# Substitutions in a nanobody against a putative pre-16S rRNA nuclease

The nanobody covers a mostly helical surface of a putative pre-16S rRNA nuclease from the Parcubacteria group, where two helices and a short loop present hydrophobic side chains among polar and charged ones. All structures and effects here come from a prediction model and its interface score, and none is experimentally confirmed.

Target sequence: MRYLGIDYGAKRIGVALSDQGGRIAFPKKVISNKGRKTLHSVAMFCDKEKVNAIVLGQSLDYKGKANPIQVAIANWKSKIENLTGLPVHYQSEILTSALAKRSTAKANIDSSAAALILQAYLDKL

Starting nanobody: QVQLVESGGGLVQAGGSLRLSCAASGFTDLDFSMAWYRQAPGKEREWVAAIILNADYQKYADSVKGRFTISRDNAKNTVYLQMNSLKPEDTAVYYCYVDYYDEYWGQGTQVTVSA

In silico complex, binder last:
Amino acid sequence: MRYLGIDYGAKRIGVALSDQGGRIAFPKKVISNKGRKTLHSVAMFCDKEKVNAIVLGQSLDYKGKANPIQVAIANWKSKIENLTGLPVHYQSEILTSALAKRSTAKANIDSSAAALILQAYLDKL
Amino acid sequence: QVQLVESGGGLVQAGGSLRLSCAASGFTDLDFSMAWYRQAPGKEREWVAAIILNADYQKYADSVKGRFTISRDNAKNTVYLQMNSLKPEDTAVYYCYVDYYDEYWGQGTQVTVSA
Repeated sequence: MRYLGIDYGAKRIGVALSDQGGRIAFPKKVISNKGRKTLHSVAMFCDKEKVNAIVLGQSLDYKGKANPIQVAIANWKSKIENLTGLPVHYQSEILTSALAKRSTAKANIDSSAAALILQAYLDKL
Repeated sequence: QVQLVESGGGLVQAGGSLRLSCAASGFTDLDFSMAWYRQAPGKEREWVAAIILNADYQKYADSVKGRFTISRDNAKNTVYLQMNSLKPEDTAVYYCYVDYYDEYWGQGTQVTVSA
């Protein structure tokens, strides 16, 4: 069981990938969010890497209401499900984003956040 | 304005074949994806297959792998679902889905496979 981790942002999407056993998450890349083209790129990456499930970071505001980014996240979830037929699971990203900011290199912040989101999910299995 | 018209459904005996068509209009480029869903009476809608029109990407549900093939004819703006070795459990209304700036669904075409 190989998992893909996604940290969705309006401008950039962080991507992480697990080992084939689904135990350890690794940061893979950060891609520009160009809407449908990026959606297609992620779908093709899932096929290439033999991904079986997607873990998608979820963010709600302090009152539990969908903010604009969470609406975009929900729409993206639906679209990637329709394109890949893969199950997509939510994972809370609030604490994970704070931990990612403590890691090193700026260039890896979004992919580190994706890996922390994915690892948090895998640790619950 | 994107519009989707499914056709090619009908009644067929088990073991037979049908080819569904999803004719699409209103596209200005090939940078989109299409999928087929099906819904049997009393059941939830089931994902069947998907294609990205400007890439070498086709995916299938396990229940149809090896029997169904999704393909396209860009000159006719049409996506096909070739259904071979049909079984009674393939009986359903088949829906075409497109993701092109917005999401669009067709009205559905009935496929009935008799024993």

Numbering is sequential along each chain, with no antibody scheme. Substitutions are always in the binder, and each design builds on the running best.

## 1. S33T and Y101D

S33 in CDR1 rests against target H40, and Y101 in CDR3 against target R36. With both replaced, predicted affinity increases, and this becomes the running best.

T33 also reaches target L83, plausibly through its extra methyl group. D101 only grazes R36, while binder Y100 gains a backbone hydrogen bond to that arginine. Neither substitution can be credited alone.

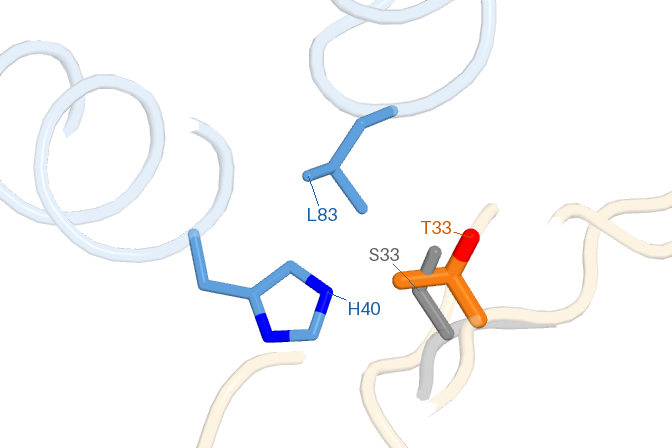
S33T beside target H40 and L83, with the old side chain gray, the new one orange and target residues blue. Dashes in these pictures mark polar contacts in a single prediction; the text counts only contacts that most of the models share.

## 2. F32Y

F32 in CDR1 only brushes target H40. The tyrosine version is level by the score and is not kept. Its contact is just as faint, so the hydroxyl seems to add little.

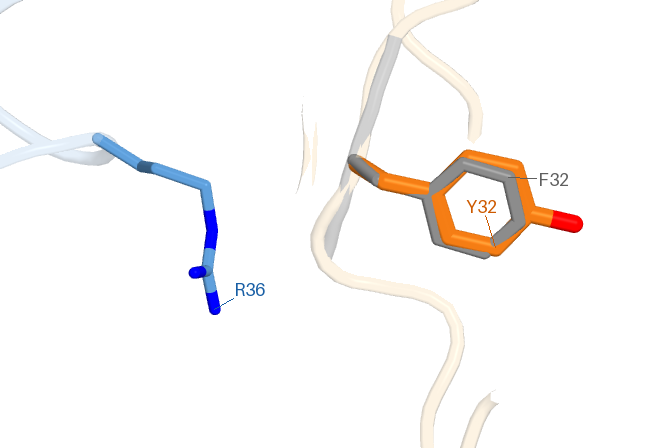
F32Y near target R36.

## 3. D99I

D99 in CDR3 lies against target K79 and forms a salt bridge with it. Isoleucine gives a far poorer predicted binder, with no reliable placement on the target. The likely cost is leaving the lysine without this charged partner.

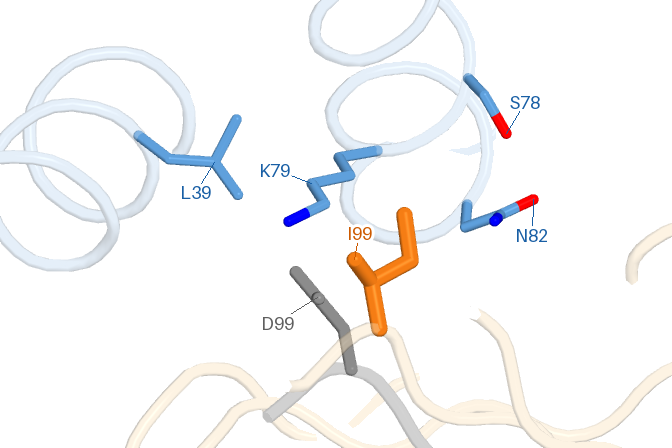
D99I overlaid on the earlier pose, with target L39, S78, K79 and N82.

## 4. Y57F

Y57 in CDR2 contacts target A43, M44 and L83 and hydrogen-bonds to the L83 backbone. Predicted affinity holds steady, and the running best stays.

F57 keeps the packing without the hydrogen bond, suggesting that the ring matters more than the hydroxyl. Binder K59 trades its salt bridge with target D47 for contact with T84.

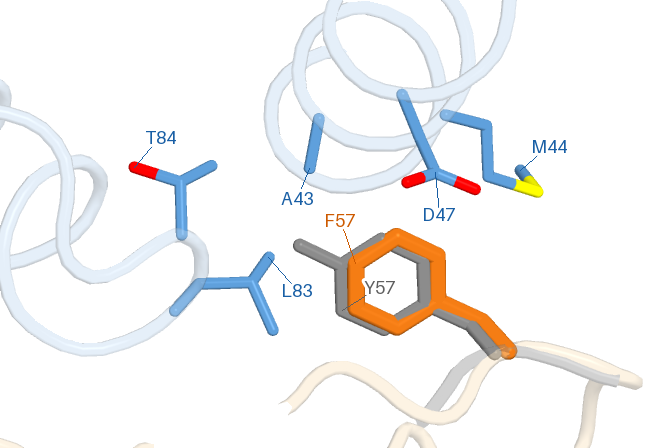
Y57F with target A43, M44, D47, L83 and T84.

## 5. Y57W

The same tyrosine, over target A43, M44 and L83, now becomes tryptophan. This design is superior by the score and takes over as the running best.

W57 sits on M44 and L83, and its broader ring may cover these hydrophobic side chains better. Binder K59 leaves target D47 to hydrogen-bond with the T84 backbone. Binder E103 gains contact with target S78, while Y97 loses its hydrogen bond to target N82.

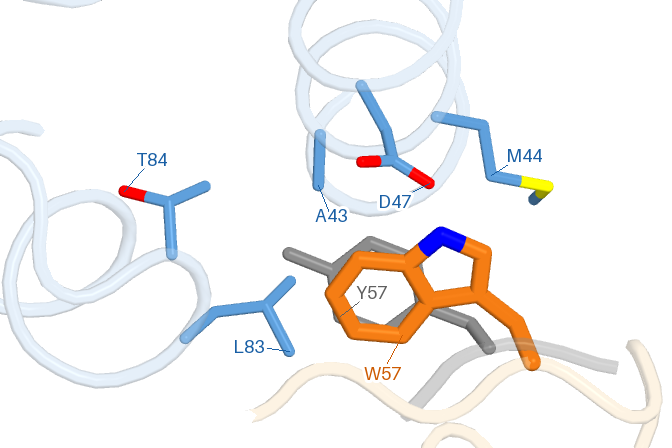
Y57W with target A43, M44, D47, L83 and T84.

## 6. Y97H

Y97 in CDR3 leans on target N82. With histidine there, predicted affinity decreases sharply.

H97 keeps the contact and even adds a hydrogen bond, so local contacts do not explain the drop. Wider shifts may contribute: binder K59 returns from target T84 to D47, E103 loses target S78, and D29 loses a salt bridge with target R36.

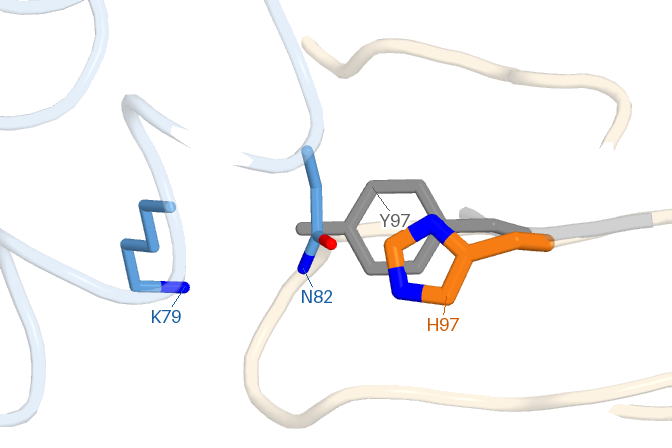
Y97H beside target K79 and N82.

## 7. F32Y, L53V and Q58T

F32 in CDR1 and L53 and Q58 in CDR2 have no consistent target contact. The triple substitution is a better predicted binder, and all three carry forward.

The new residues make no stable contact either. Binder I52 gains contact with target M44, and D29 loses its salt bridge to target R36. An indirect effect on loop shape is possible, but the responsible substitution is unknown.

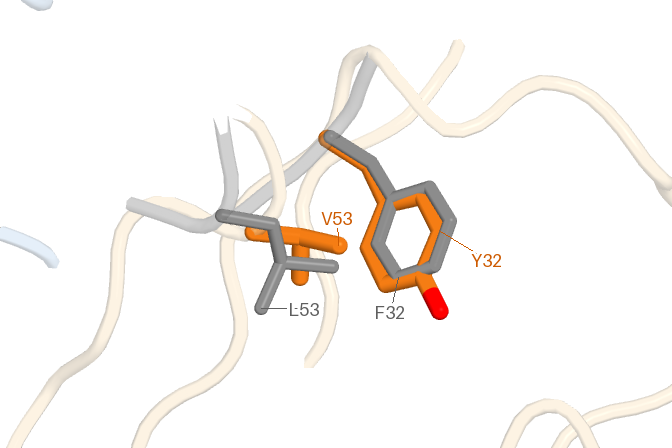
F32Y and L53V, with no target residue close enough to draw.

## 8. D31L and I52R

D31 in CDR1 holds target R36 through a salt bridge and a backbone hydrogen bond. I52 in CDR2 nestles against target H40, M44 and L83. The design is far inferior by the score, and the model cannot place it reliably.

Removing the arginine's partner or putting a charge on a largely hydrophobic patch could each account for this.

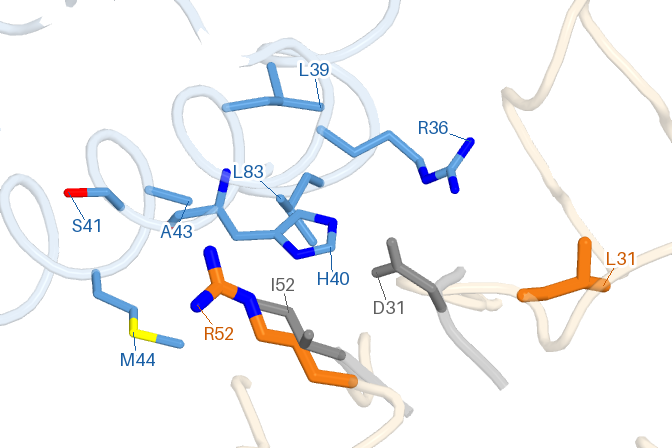
I52R and D31L overlaid on the earlier pose, near target R36, H40, M44 and L83.

## 9. A35V, I52E and K59D

Binder A35 grazes target N82, I52 covers target H40, M44 and L83, and K59 hydrogen-bonds to the target's T84 backbone. Predicted affinity decreases steeply, and no dependable complex emerges.

A charge at 52 is again suspect, although extra bulk at 35 or charge reversal at 59 could also matter.

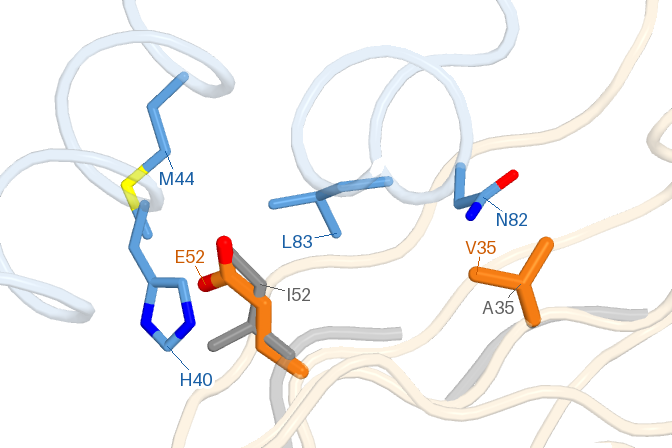
I52E and A35V overlaid on the earlier pose, with target H40, M44, N82 and L83.

## 10. D29G, Y97F and D99S

D29 in CDR1 has no stable contact, Y97 touches target N82, and D99 pairs with target K79. The result is a much poorer predicted binder whose position is uncertain.

Losing the K79 salt bridge would fit design 3, but the other substitutions may share the cost.

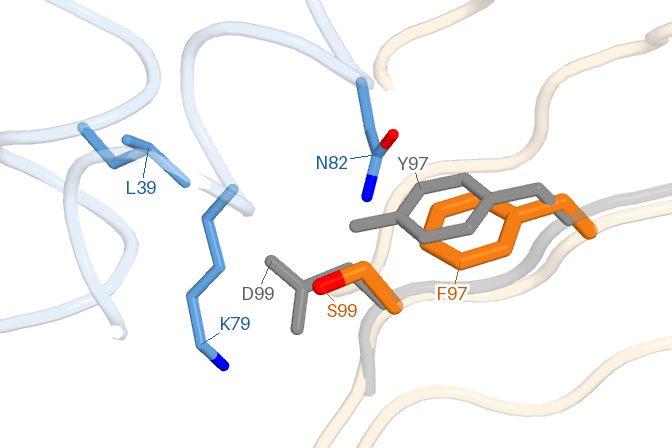
Y97F and D99S with target L39, K79 and N82.

## 11. T33S

T33 touches target H40 and L83. Returning to serine leaves predicted affinity about the same, and threonine stays.

S33 loses L83, while binder A55 picks up target M44. The methyl group appears dispensable in this background.

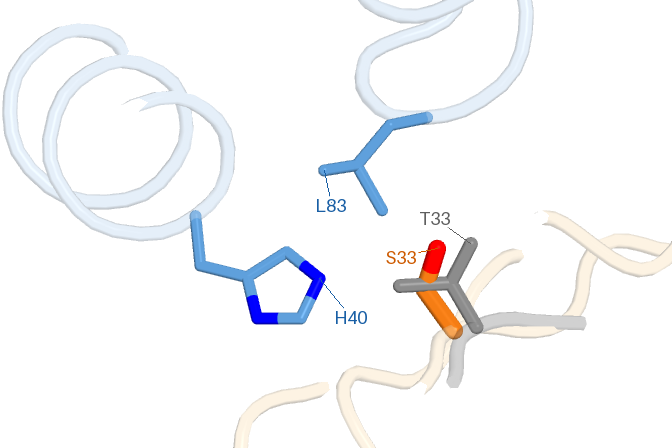
T33S beside target H40 and L83.

## 12. D29E and D99L

D29 lacks a steady partner, whereas D99 forms the salt bridge with target K79. This pair of substitutions is much inferior by the score.

E29 gains a salt bridge with target R36. L99 still touches K79 but cannot pair with its charge, and binder A50 and I52 both lose target L83. Nonpolar contact with the lysine seems a weak substitute, though D29E may contribute.

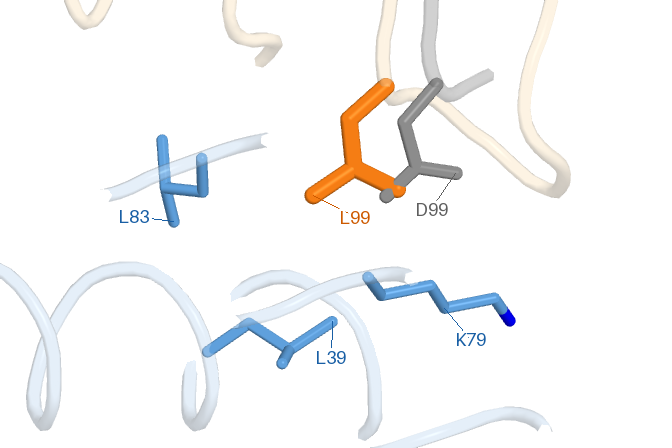
D99L with target L39, K79 and L83.

## 13. E103Q

E103 in CDR3 hydrogen-bonds to target S78 and N82 and lies against K79. Glutamine gives an equivalent predicted binder and is not adopted.

Q103 preserves those contacts and adds a hydrogen bond to target N75. This position appears to need hydrogen bonding more than charge.

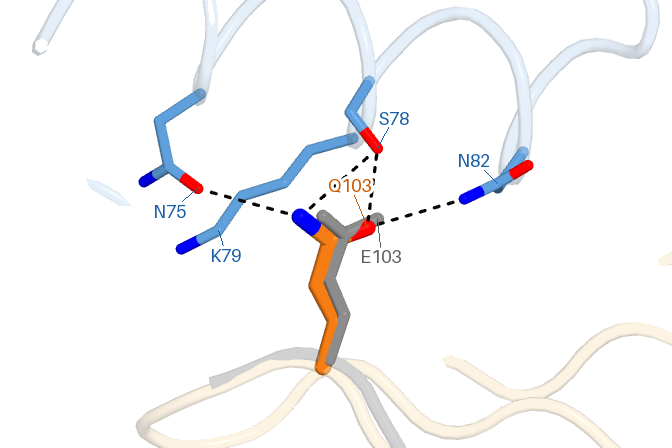
E103Q with target N75, S78, K79 and N82.

## 14. D29I

D29 makes no lasting target contact in the running best. With isoleucine, predicted affinity decreases greatly.

I29 makes none either, yet the nanobody adopts a different pose. The contacts offer no explanation, although an effect on CDR1 shape is conceivable.

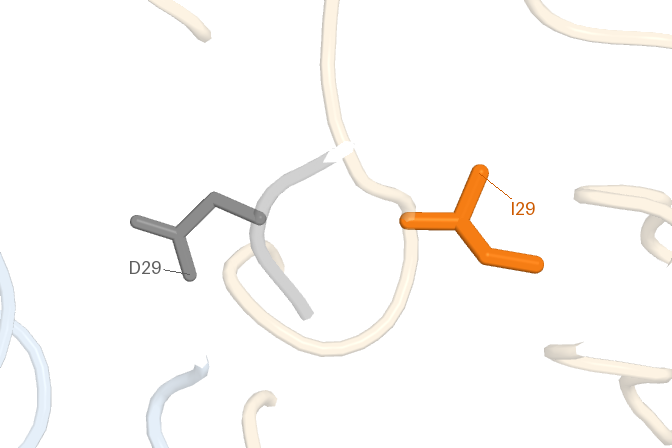
D29I with the old binder overlaid on the new pose and no target residue close enough to draw.

## 15. T33S, T58R and D101Y

T33 contacts target H40 and L83, T58 has no regular partner, and D101 skims target R36. The design ties by the score, leaving the running best in place.

S33 makes only faint contact, and R58 finds no partner. Y101 rests on R36 and adds a backbone hydrogen bond to target K79, while binder Y100 loses its bond to R36. These shifts may offset one another.

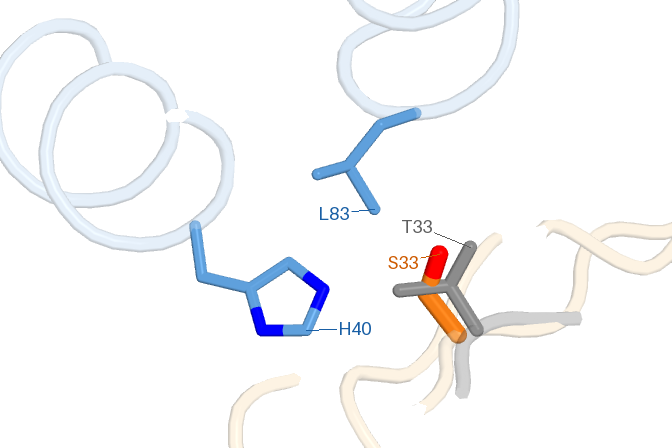
T33S with target H40 and L83.

## 16. D29Y, I52N and D99E

D29 has no settled contact, I52 sits on target H40, M44 and L83, and D99 pairs with target K79. Together the substitutions make a far poorer predicted binder with no trustworthy pose.

E99 keeps the charge but lengthens the side chain, and N52 makes a hydrophobic contact polar. Since position 29 is also sensitive, the cause remains open.

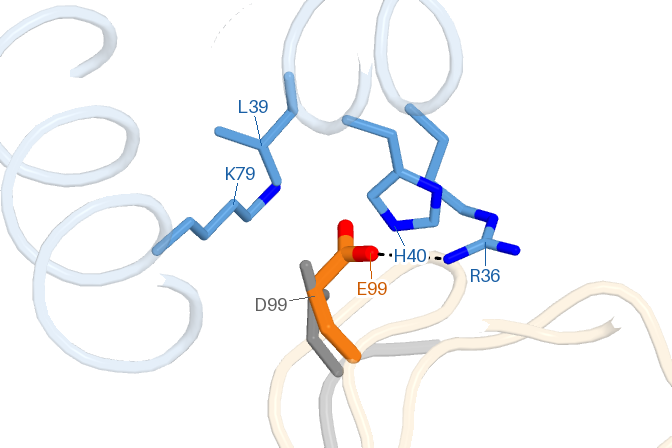
D99E with target R36, L39, H40 and K79.

## 17. D31Q and A50L

D31 binds target R36 through its charge and its backbone, and A50 in CDR2 touches target L83. Predicted affinity decreases heavily, and the model settles on no convincing arrangement.

Glutamine cannot form the salt bridge, and leucine may crowd a space suited to alanine. Either could be responsible.

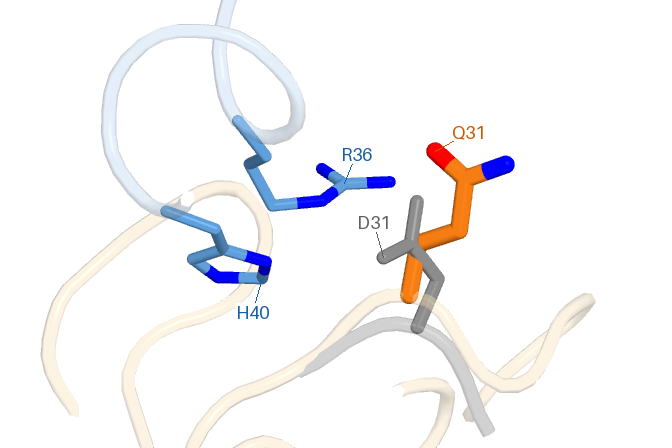
D31Q near target R36 and H40.

## 18. T33S and W57Y

T33 meets target H40 and L83, and W57 now spans target M44, D47 and L83. Restoring both starting residues is far inferior by the score.

S33 retains only H40. Y57 regains target A43 and the L83 backbone hydrogen bond, but binder K59 switches from target T84 to D47, and E103 loses its hydrogen bonds to target S78 and N82. T33S alone was neutral, so losing tryptophan is the likelier cause, in agreement with design 5.

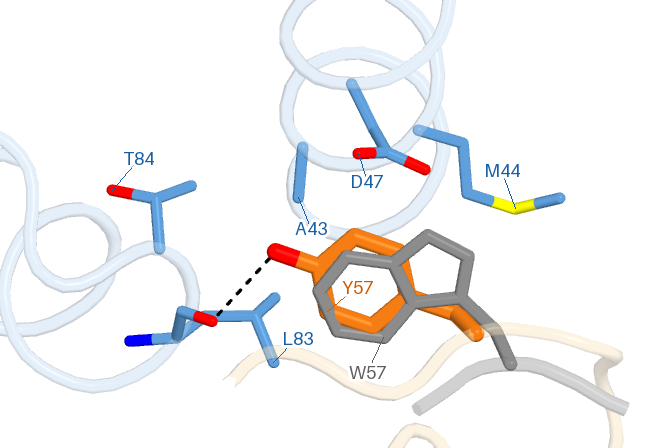
W57Y with target A43, M44, D47, L83 and T84.

## What this target wants from a binder

The overall best is design 7, carrying F32Y, S33T, L53V, Y57W, Q58T and Y101D. It is a far better predicted binder than the start, with a confidently modelled interface.

Final nanobody: QVQLVESGGGLVQAGGSLRLSCAASGFTDLDYTMAWYRQAPGKEREWVAAIIVNADWTKYADSVKGRFTISRDNAKNTVYLQMNSLKPEDTAVYYCYVDYDDEYWGQGTQVTVSA

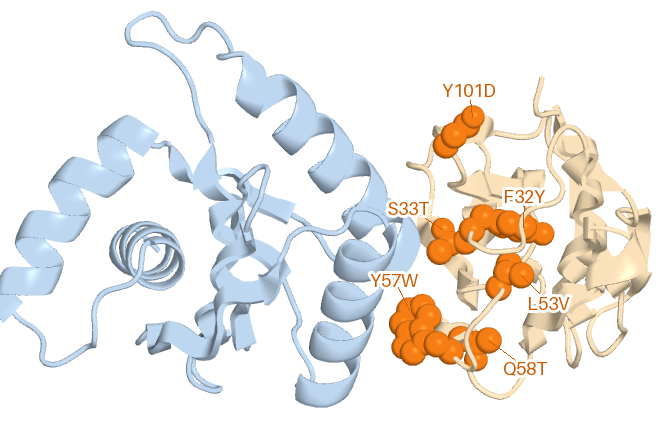
The final complex, with the target pale blue, the binder pale orange and side chains that differ from the start as orange spheres.

The predictions favor hydrophobic cover over target M44 and L83, supplied by binder W57 and I52, with A50 also touching L83. Tryptophan at 57 is the only substitution that increases predicted affinity when tested alone.

They also favor acidic partners for the target's basic residues: binder D99 for K79 and, on less direct evidence, D31 for R36. Target N82 is surrounded by binder Y97 and the framework residues Y37 and W47, the latter two untested. Binder position 103 can hydrogen-bond there as either glutamate or glutamine, and 33 tolerates serine or threonine.

The predictions argue against a hydrophobic residue at binder position 99, histidine at 97 and isoleucine at 29, even though 29 has no steady contact. Polar or charged residues at 52, bulk at 50 and loss of the charge at 31 also look unfavorable, but each was tried only alongside other substitutions.